The target is a CBM6 domain-containing protein from Streptomyces.

Target sequence: MNTRADFRMIRFNQRIGARTPPSGFVAGSSRYVGTETTAEEFEIDTAPVGDGYLVMQVYGVNFTGHRVLINGRDLPDFDIAAGPQGQVLWQTWMDPIEEGILKQGSNTIQIQHGTTSSRRVDNFIVRDVVVHWREAADGGTQDGGDAQNQW

Starting binder sequence: RSVEEVLDALFESFKDLKASEDVRERLTAILKAAKAGKEVFVKVTEEEVDALMIFAPHLKIELGIQPQFAETEDGEVYADISKVQ

Folding the sequences together gives this model.
Amino acid sequence: MNTRADFRMIRFNQRIGARTPPSGFVAGSSRYVGTETTAEEFEIDTAPVGDGYLVMQVYGVNFTGHRVLINGRDLPDFDIAAGPQGQVLWQTWMDPIEEGILKQGSNTIQIQHGTTSSRRVDNFIVRDVVVHWREAADGGTQDGGDAQNQW
Amino acid sequence: RSVEEVLDALFESFKDLKASEDVRERLTAILKAAKAGKEVFVKVTEEEVDALMIFAPHLKIELGIQPQFAETEDGEVYADISKVQ
């Protein structure tokens, strides 16, 4: 089956954590949202096939365990890793979205502060997020690429 | 595959991406340097950031490279593009 890639960019620019961020944290123009971002909607016109891929820009993450939810479901294999403190202002993380999570029609995405850090609050910004998927192409015939049209 | 081949395919596949010819030329130069194993830390525009974010999974898979970004206090954005370990 021929597939094509498509995407949707969601510009969160939302800050999670304490209302007053710690010294040295550069909040910029980010909007403070408490413990979770808004749930942002996006449309997929043609049913996705296979795995998707999520790309996320984050700033200031110190703990693992924060959650990414698509359609209300936690992405258990997506890992927003802690970066080295004070050395990298922004990091880009990417991992697959398991097949069956994205659907044709309306989808949502939201990021939440992890609960495993209940004693300490992590302060971070989610900036831009890109949701990638593949869908059947109209060509109708397999070309020289086989079912290995992968990410 | 060459950087040119990968980028040509990506720009053709992502019809909704708005990128000028300057962006395409600049990204080609940047990604060639990174593929060759050079350290790439360069100032980038918002258009270039968007393209790199949209292309990122394909750059990892096809070229073995990954973008990261840094922002200065003045709001300037730099891309740090390196080979994936």
């Amino acid at each position: 089956m021929n597939t094509r890639a498509d995407f949707r960019m969601i510009r969160f620019n939302q800050r999670i954590g304490a209302r007053t961020p710690p010294s040295g944290f550069v909040a910029g123009s980010s909007r403070y949202v408490g413990t979770e971002t808004t749930a942002e909607e996006f449309e997929i016109d043609t049913a996705p096939v296979g795995d998707g891929y999520l790309v996320m820009q984050v700033y200031g993450v110190n703990f693992t365990g924060h959650r990414v939810l698509i359609n209300g479901r936690d992405l258990p294999d997506f890992d927003i890793a802690a970066g080295p403190q004070g050395q990298v202002l922004w990091q880009t993380w990417m991992d697959p979205i398991e097949e069956g999570i994205l659907k044709q029609g309306s989808n949502t995405i939201q990021i939440q502060h992890g609960t495993t850090s209940s004693r300490r609050v992590d302060n971070f910004i989610v900036r831009d997020v890109v949701v990638h998927w593949r869908e059947a192409a109209d060509g109708g015939t397999q070309d020289g690429g086989d079912a290995q049209n992968q990410w | 595959r060459s950087v040119e081949e990968v980028l040509d395919a990506l720009f053709e596949s992502f019809k909704d991406l708005k990128a000028s010819e300057d962006v395409r030329e600049r990204l080609t130069a940047i990604l060639k340097a990174a593929k060759a194993g050079k350290e790439v830390f360069v100032k980038v525009t918002e258009e270039e950031v968007d393209a790199l974010m949209i292309f990122a999974p394909h750059l990892k898979i096809e070229l073995g490279i990954q973008p990261q970004f840094a922002e200065t206090e003045d709001g300037e954005v730099y891309a740090d593009i390196s080979k994936v370990q």

All structures and effects described here are computed predictions of the binding interface, not measurements.

## Variant 1: P57Q

P57Q is expected to hurt binding greatly. In the starting design, which is the first reference, P57 of the binder's third helix lies against the target's Y53, V55 and H132. With glutamine, the binder has no reliably predicted placement. A compact, nonpolar ring probably suits this patch better than a flexible amide.

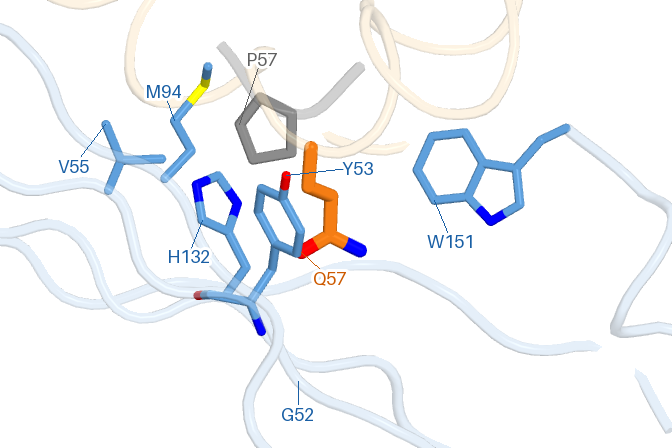
P57Q near the target's Y53, V55 and H132, with the old side chain in gray, the new one in orange and target residues in blue. In every panel, a dashed line is a polar contact in that particular model; some don't hold up in repeat predictions, and the text doesn't count them.

## Variant 2: Q68A

Q68A is expected to make little difference. Q68, on the binder's second strand, rests on the target's Q91 and T92 and hydrogen-bonds to the T92 backbone, whereas alanine only grazes T92. The glutamine seems dispensable, although a new backbone hydrogen bond from binder M53 to target H132 may offset its loss.

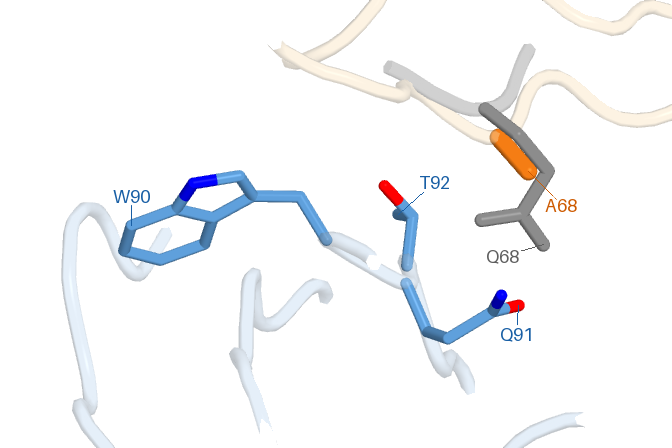
Q68A beside the target's W90, Q91 and T92.

## Variant 3: D50Y

D50Y is expected to hurt. D50, in the third helix, touches the target's M9 and forms a salt bridge with R11, despite the nearby negative charge of D128. Tyrosine lies on F7 and M9 but cannot form that bridge. Binder E46 pairs with R11 instead, while binder I54 loses M9, and the exchange apparently does not repay what aspartate provides.

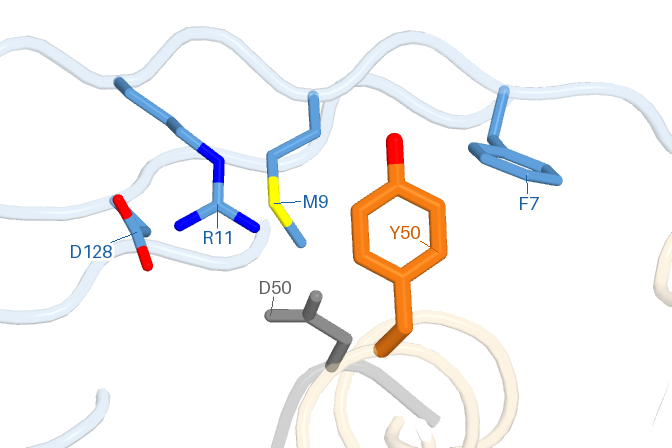
D50Y among the target's F7, M9, R11 and D128.

## Variant 4: Q68Y

Tyrosine at position 68, Q68Y, is expected to hurt. It keeps the contacts with the target's Q91 and T92 but gives up the hydrogen bond to the T92 backbone. Since alanine also lacks that bond and is tolerated, the ring's bulk is a likelier cause.

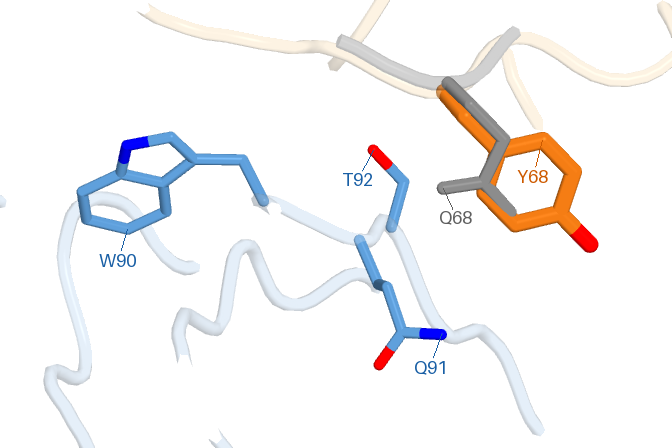
Q68Y next to the target's W90, Q91 and T92.

## Variant 5: I54M

I54M is expected to hurt as well. I54, in the third helix, covers the target's F7 and M9, while methionine retains only F7. Both side chains are hydrophobic, so shape may decide: branched isoleucine offers bulk close to the helix, where methionine is slender and flexible. A new contact between binder A70 and target L89 does not rescue the variant.

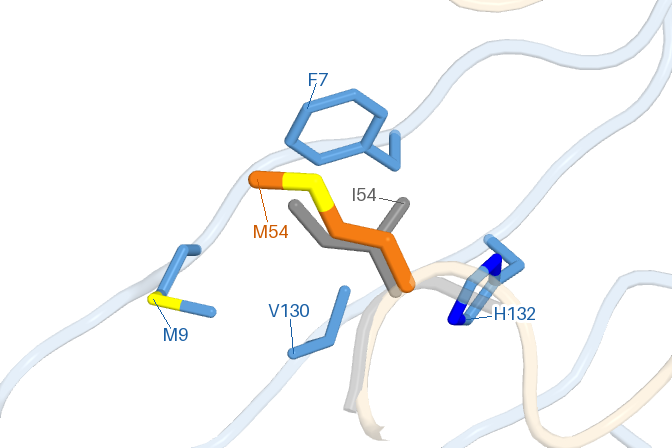
I54M with the target's F7, M9, V130 and H132.

## Variant 6: K60Y

K60Y is expected to help, and this variant becomes the reference. Lysine and tyrosine at this third-helix position both lie against the target's M94, but tyrosine presents a broad, flat face to the methionine. The binder's M53 also gains a backbone hydrogen bond to target H132, and its P57 reaches target W151, so some benefit may come from a better seating of the helix.

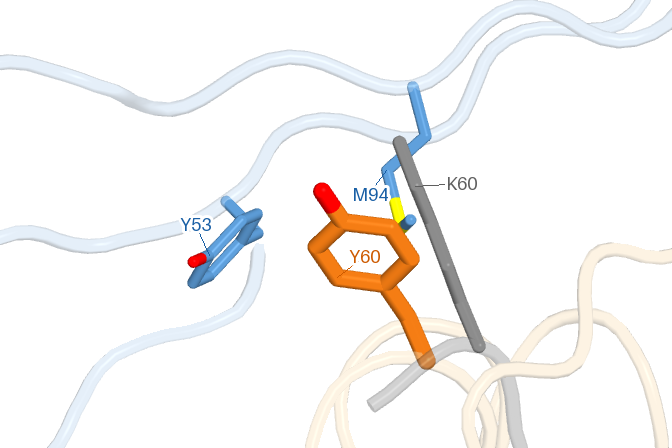
K60Y near the target's Y53 and M94.

## Variant 7: A56H

Added to K60Y, A56H is expected to help further and is carried forward. In the reference, A56 of the third helix touches only the target's V55. Histidine spans V55 and M94, probably covering hydrophobic surface that a methyl group leaves open.

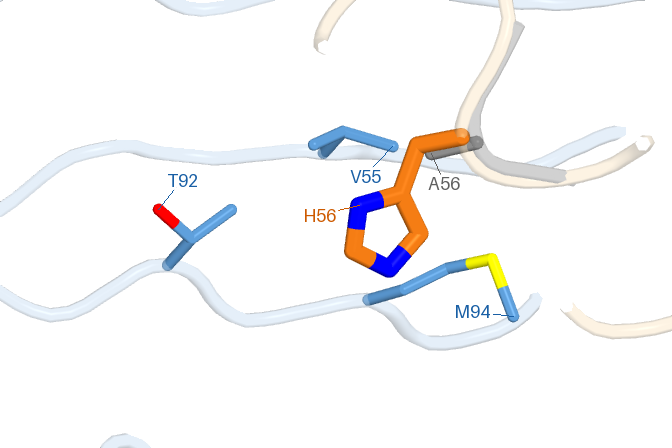
A56H beside the target's V55, T92 and M94.

## Variant 8: D16H

D16H is expected to leave binding much as it is. The binder's loop residue D16 is close to the target's like-charged D6 in the starting design, but has no consistent partner in the current reference. Histidine adds a contact with target F7, evidently of little value, and the reference keeps aspartate.

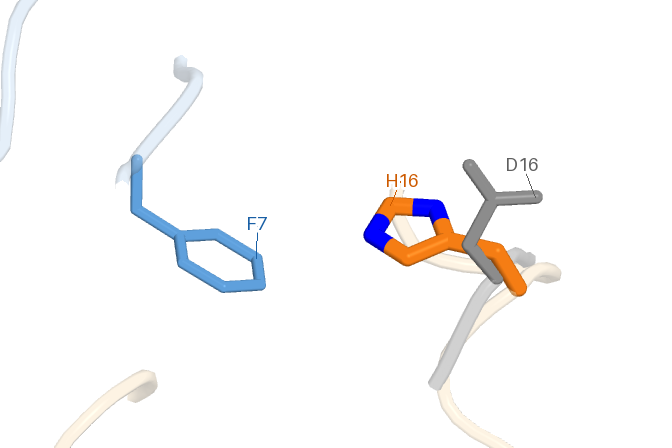
D16H near the target's F7.

## Variant 9: R1E

The charge reversal R1E is expected to have no appreciable effect. Arginine at the binder's N-terminus merely brushes the target's Q150, and glutamate makes no lasting contact. The position seems too peripheral for its charge to matter.

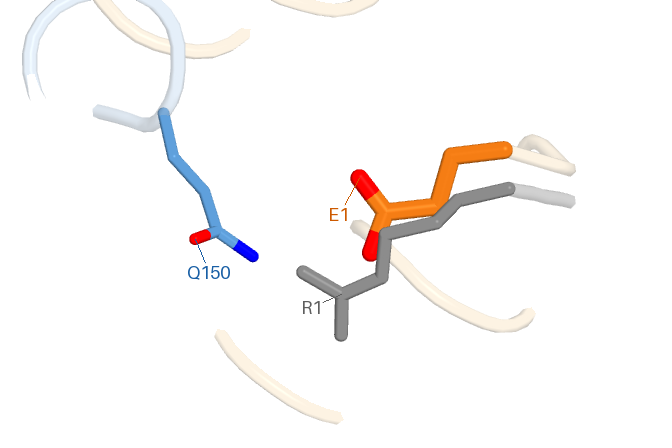
R1E and the target's Q150.

## Variant 10: P57W

P57W is expected to hurt severely. In the current reference, binder P57 nestles among the target's Y53, V55, M94, H132 and W151. Tryptophan keeps Y53 and H132 but otherwise meets G52, W133 and R134, and the binder shifts on the target, with its I61 losing Y53 and W151. The indole is probably too large for the site, and its new contacts come at the cost of the original fit.

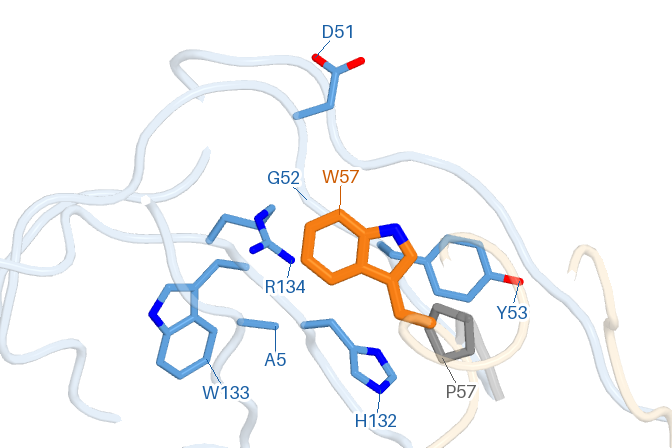
P57W with the target's G52, Y53, H132, W133 and R134.

## Variant 11: M53I

Although chemically conservative, M53I is expected to hurt greatly. M53, in the third helix, lies across the target's V55, Q57 and V130, and its backbone hydrogen-bonds to H132. Isoleucine keeps the packing partners but loses the bond, while binder E71 gains a backbone bond to target V88. Branching near the backbone may prevent the helix from settling as it does with methionine, though the contacts only partly explain so large a penalty.

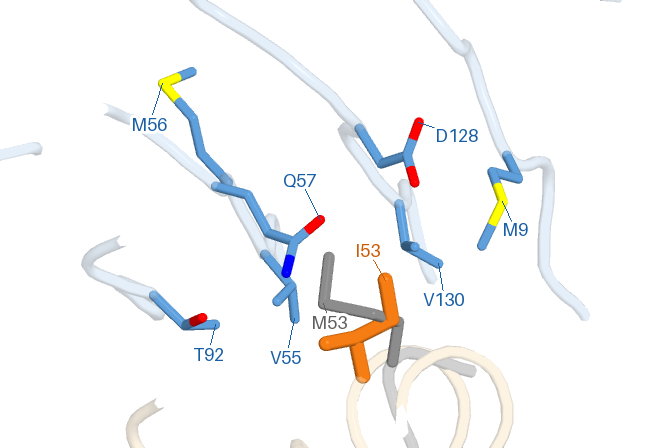
M53I among the target's V55, Q57, D128 and V130.

## Variant 12: Q68N

Q68N is expected to hurt by a wide margin. Asparagine preserves the glutamine's contact with target T92 and the bond to its backbone, adds a further hydrogen bond to T92, and touches Q91. These contacts do not explain the outcome. Set beside the harmless alanine, the variant shows that extra hydrogen bonds need not mean stronger predicted binding.

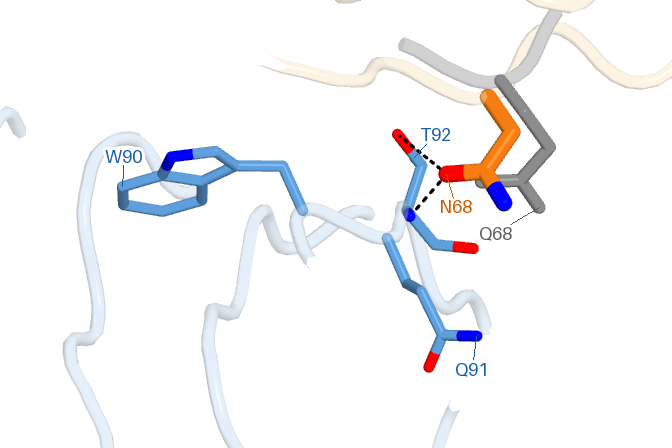
Q68N beside the target's W90, Q91 and T92.

## Variant 13: P67A

P67A is expected to hurt badly. Proline and alanine at this second-strand position both make only marginal contact with the target's T92. The visible losses are elsewhere, as binder P57 and I61 both part from target W151. Proline restricts backbone geometry, so it may help hold the strand and the third helix in the arrangement the interface needs.

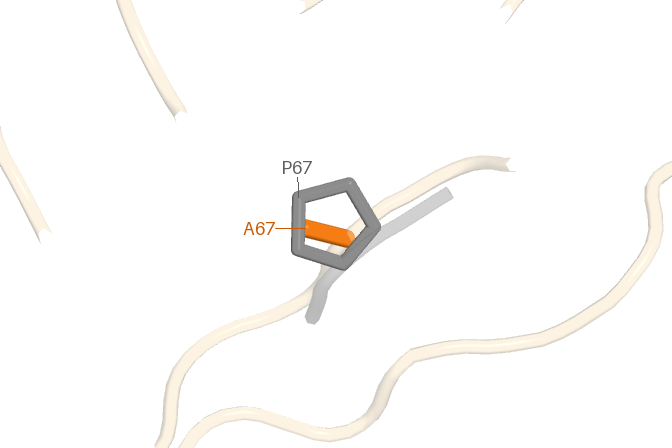
P67A, with no target residue close enough to be drawn.

## Variant 14: P57H

With P57H, the substitution is expected to hurt greatly. Of the proline's target partners, histidine retains only Y53. The binder moves, its Y60 leaving target M94 and its I61 leaving Y53 and W151. Glutamine, tryptophan and histidine differ in chemistry but are all larger than proline and lack its backbone constraint, which suggests that the site depends on small size, local helix shape, or both.

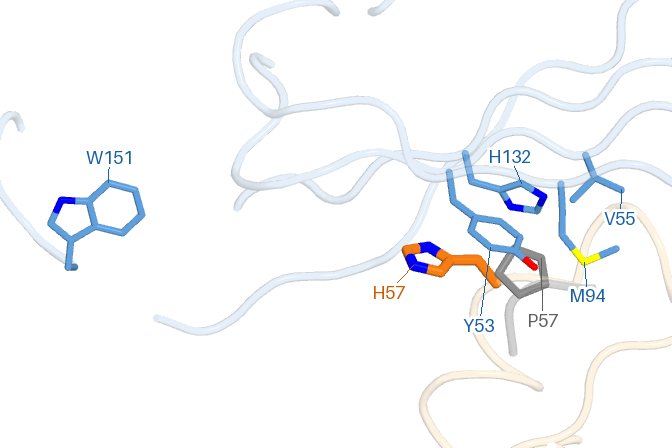
P57H among the target's Y53, V55, M94, H132 and W151.

## Variant 15: S13N

S13N is expected to help, and it joins A56H and K60Y in the reference. S13, in the binder's first helix, has no persistent contact with the target. Asparagine rests against the target's A5 and hydrogen-bonds to its backbone. The longer side chain appears to bring an amide within reach of a strand that serine does not engage.

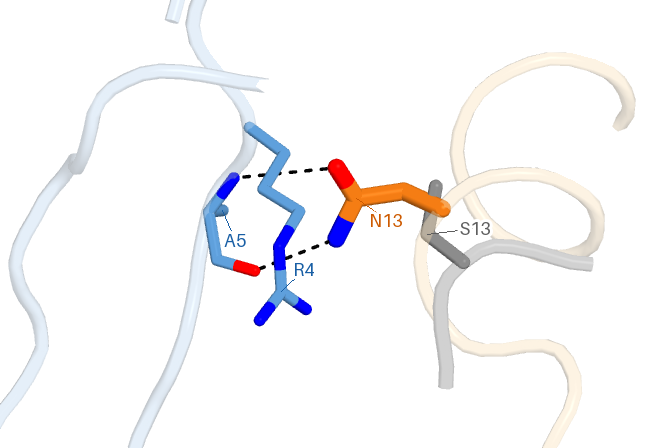
S13N next to the target's R4 and A5.

## Variant 16: F14V

F14V is expected to hurt. The binder's loop residue F14 covers the target's A5 and F7, whereas valine reaches only F7. Binder N13 trades its packing and side-chain bond at A5 for a bond between backbones. Binder K15 also bonds to the A5 backbone but comes near the like-charged target R4. The phenyl ring probably both supplies hydrophobic surface and keeps its neighbors well placed.

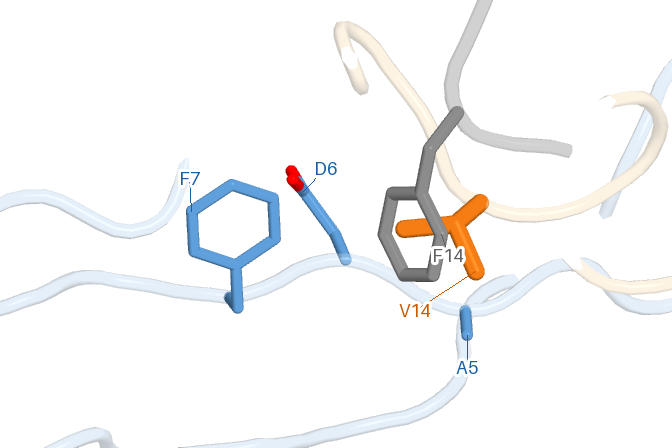
F14V with the target's A5, D6 and F7.

## Variant 17: I61L

I61L is expected to be roughly neutral, so isoleucine stays. Either residue at this third-helix position lies against the target's Y53 and W151. These aromatic side chains seem to accept a medium-sized aliphatic partner regardless of where it branches.

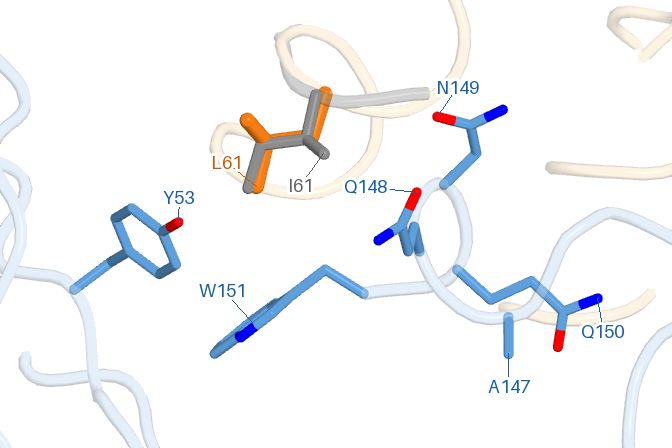
I61L near the target's Y53, Q150 and W151.

## Variant 18: H58F

H58F is expected to hurt. H58, in the third helix, leans on the target's C-terminal W151 and hydrogen-bonds to its backbone. Phenylalanine keeps the packing and adds target A5, but its ring has no nitrogen to make the bond. Binder E62 also loses contact with target Q150. Histidine's polar ring likely helps secure the target's tail in a way that packing alone does not.

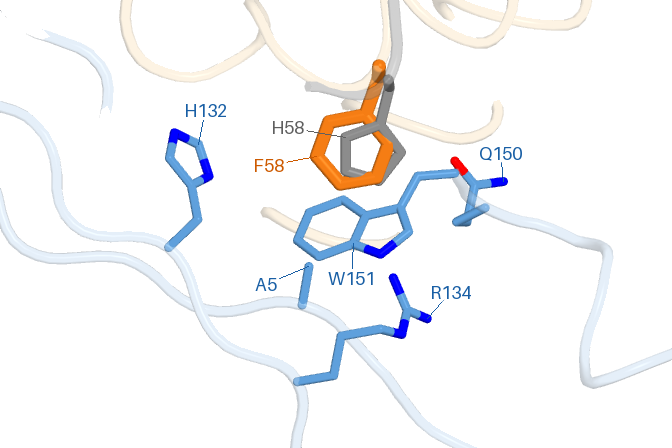
H58F with the target's A5, H132, Q150 and W151.

## Variant 19: Y60R

Y60R is expected to change little, and the reference keeps tyrosine. Arginine maintains the contact with the target's M94, though binder N13 no longer packs against target A5. An aromatic ring is therefore not required, and lysine's poorer showing is hard to blame on positive charge alone. Tyrosine and arginine both end in a flat group, which may suit the methionine.

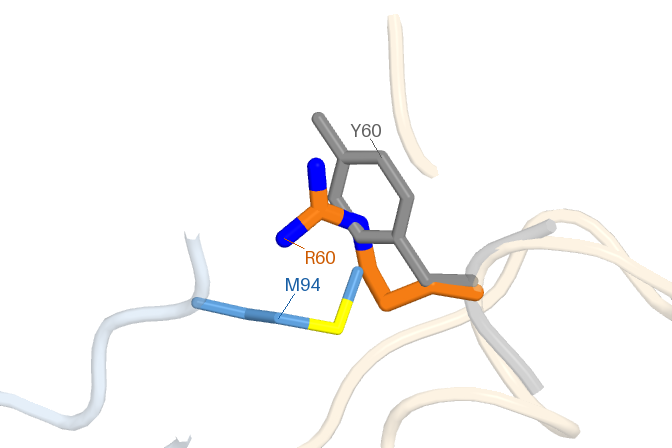
Y60R beside the target's M94.

## The resulting design

The best design carries S13N+A56H+K60Y. Its interface is confidently modelled, and it is expected to bind far better than the starting design.

Final binder sequence: RSVEEVLDALFENFKDLKASEDVRERLTAILKAAKAGKEVFVKVTEEEVDALMIFHPHLYIELGIQPQFAETEDGEVYADISKVQ

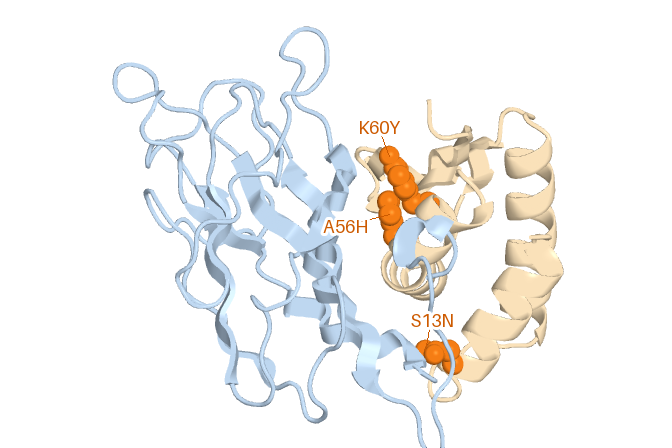
The whole final complex, with the target in pale blue, the binder in pale orange and the side chains that differ from the start as orange spheres.

## What the target favors

The predictions favor a binder whose third helix fits closely against the target's strands at Y53, V55, M94, V130 and H132. At the center of that fit, binder position 57 calls for proline over the larger residues tried, and position 53 for methionine over isoleucine. The target's M94 is best served by histidine rather than alanine at binder position 56, and by tyrosine or arginine rather than lysine at 60.

On the target's F7 and M9 side, the predictions favor isoleucine at binder position 54, phenylalanine at 14, asparagine at 13 to reach the A5 backbone, and aspartate at 50 to pair with R11. Target W151 is best met by a hydrogen-bonding histidine at binder position 58 and by isoleucine or leucine at 61. Binder P67 is worth keeping despite its minimal contact, while position 68 accepts glutamine or alanine but not tyrosine or asparagine. Binder positions 1 and 16 are indifferent to the substitutions tried.

The changes to avoid, by these predictions, are enlarging position 57, removing the proline at 67, exchanging methionine and isoleucine at 53 or 54, shrinking the ring at 14, and giving up the polar interactions at 50 and 58 for aromatic packing.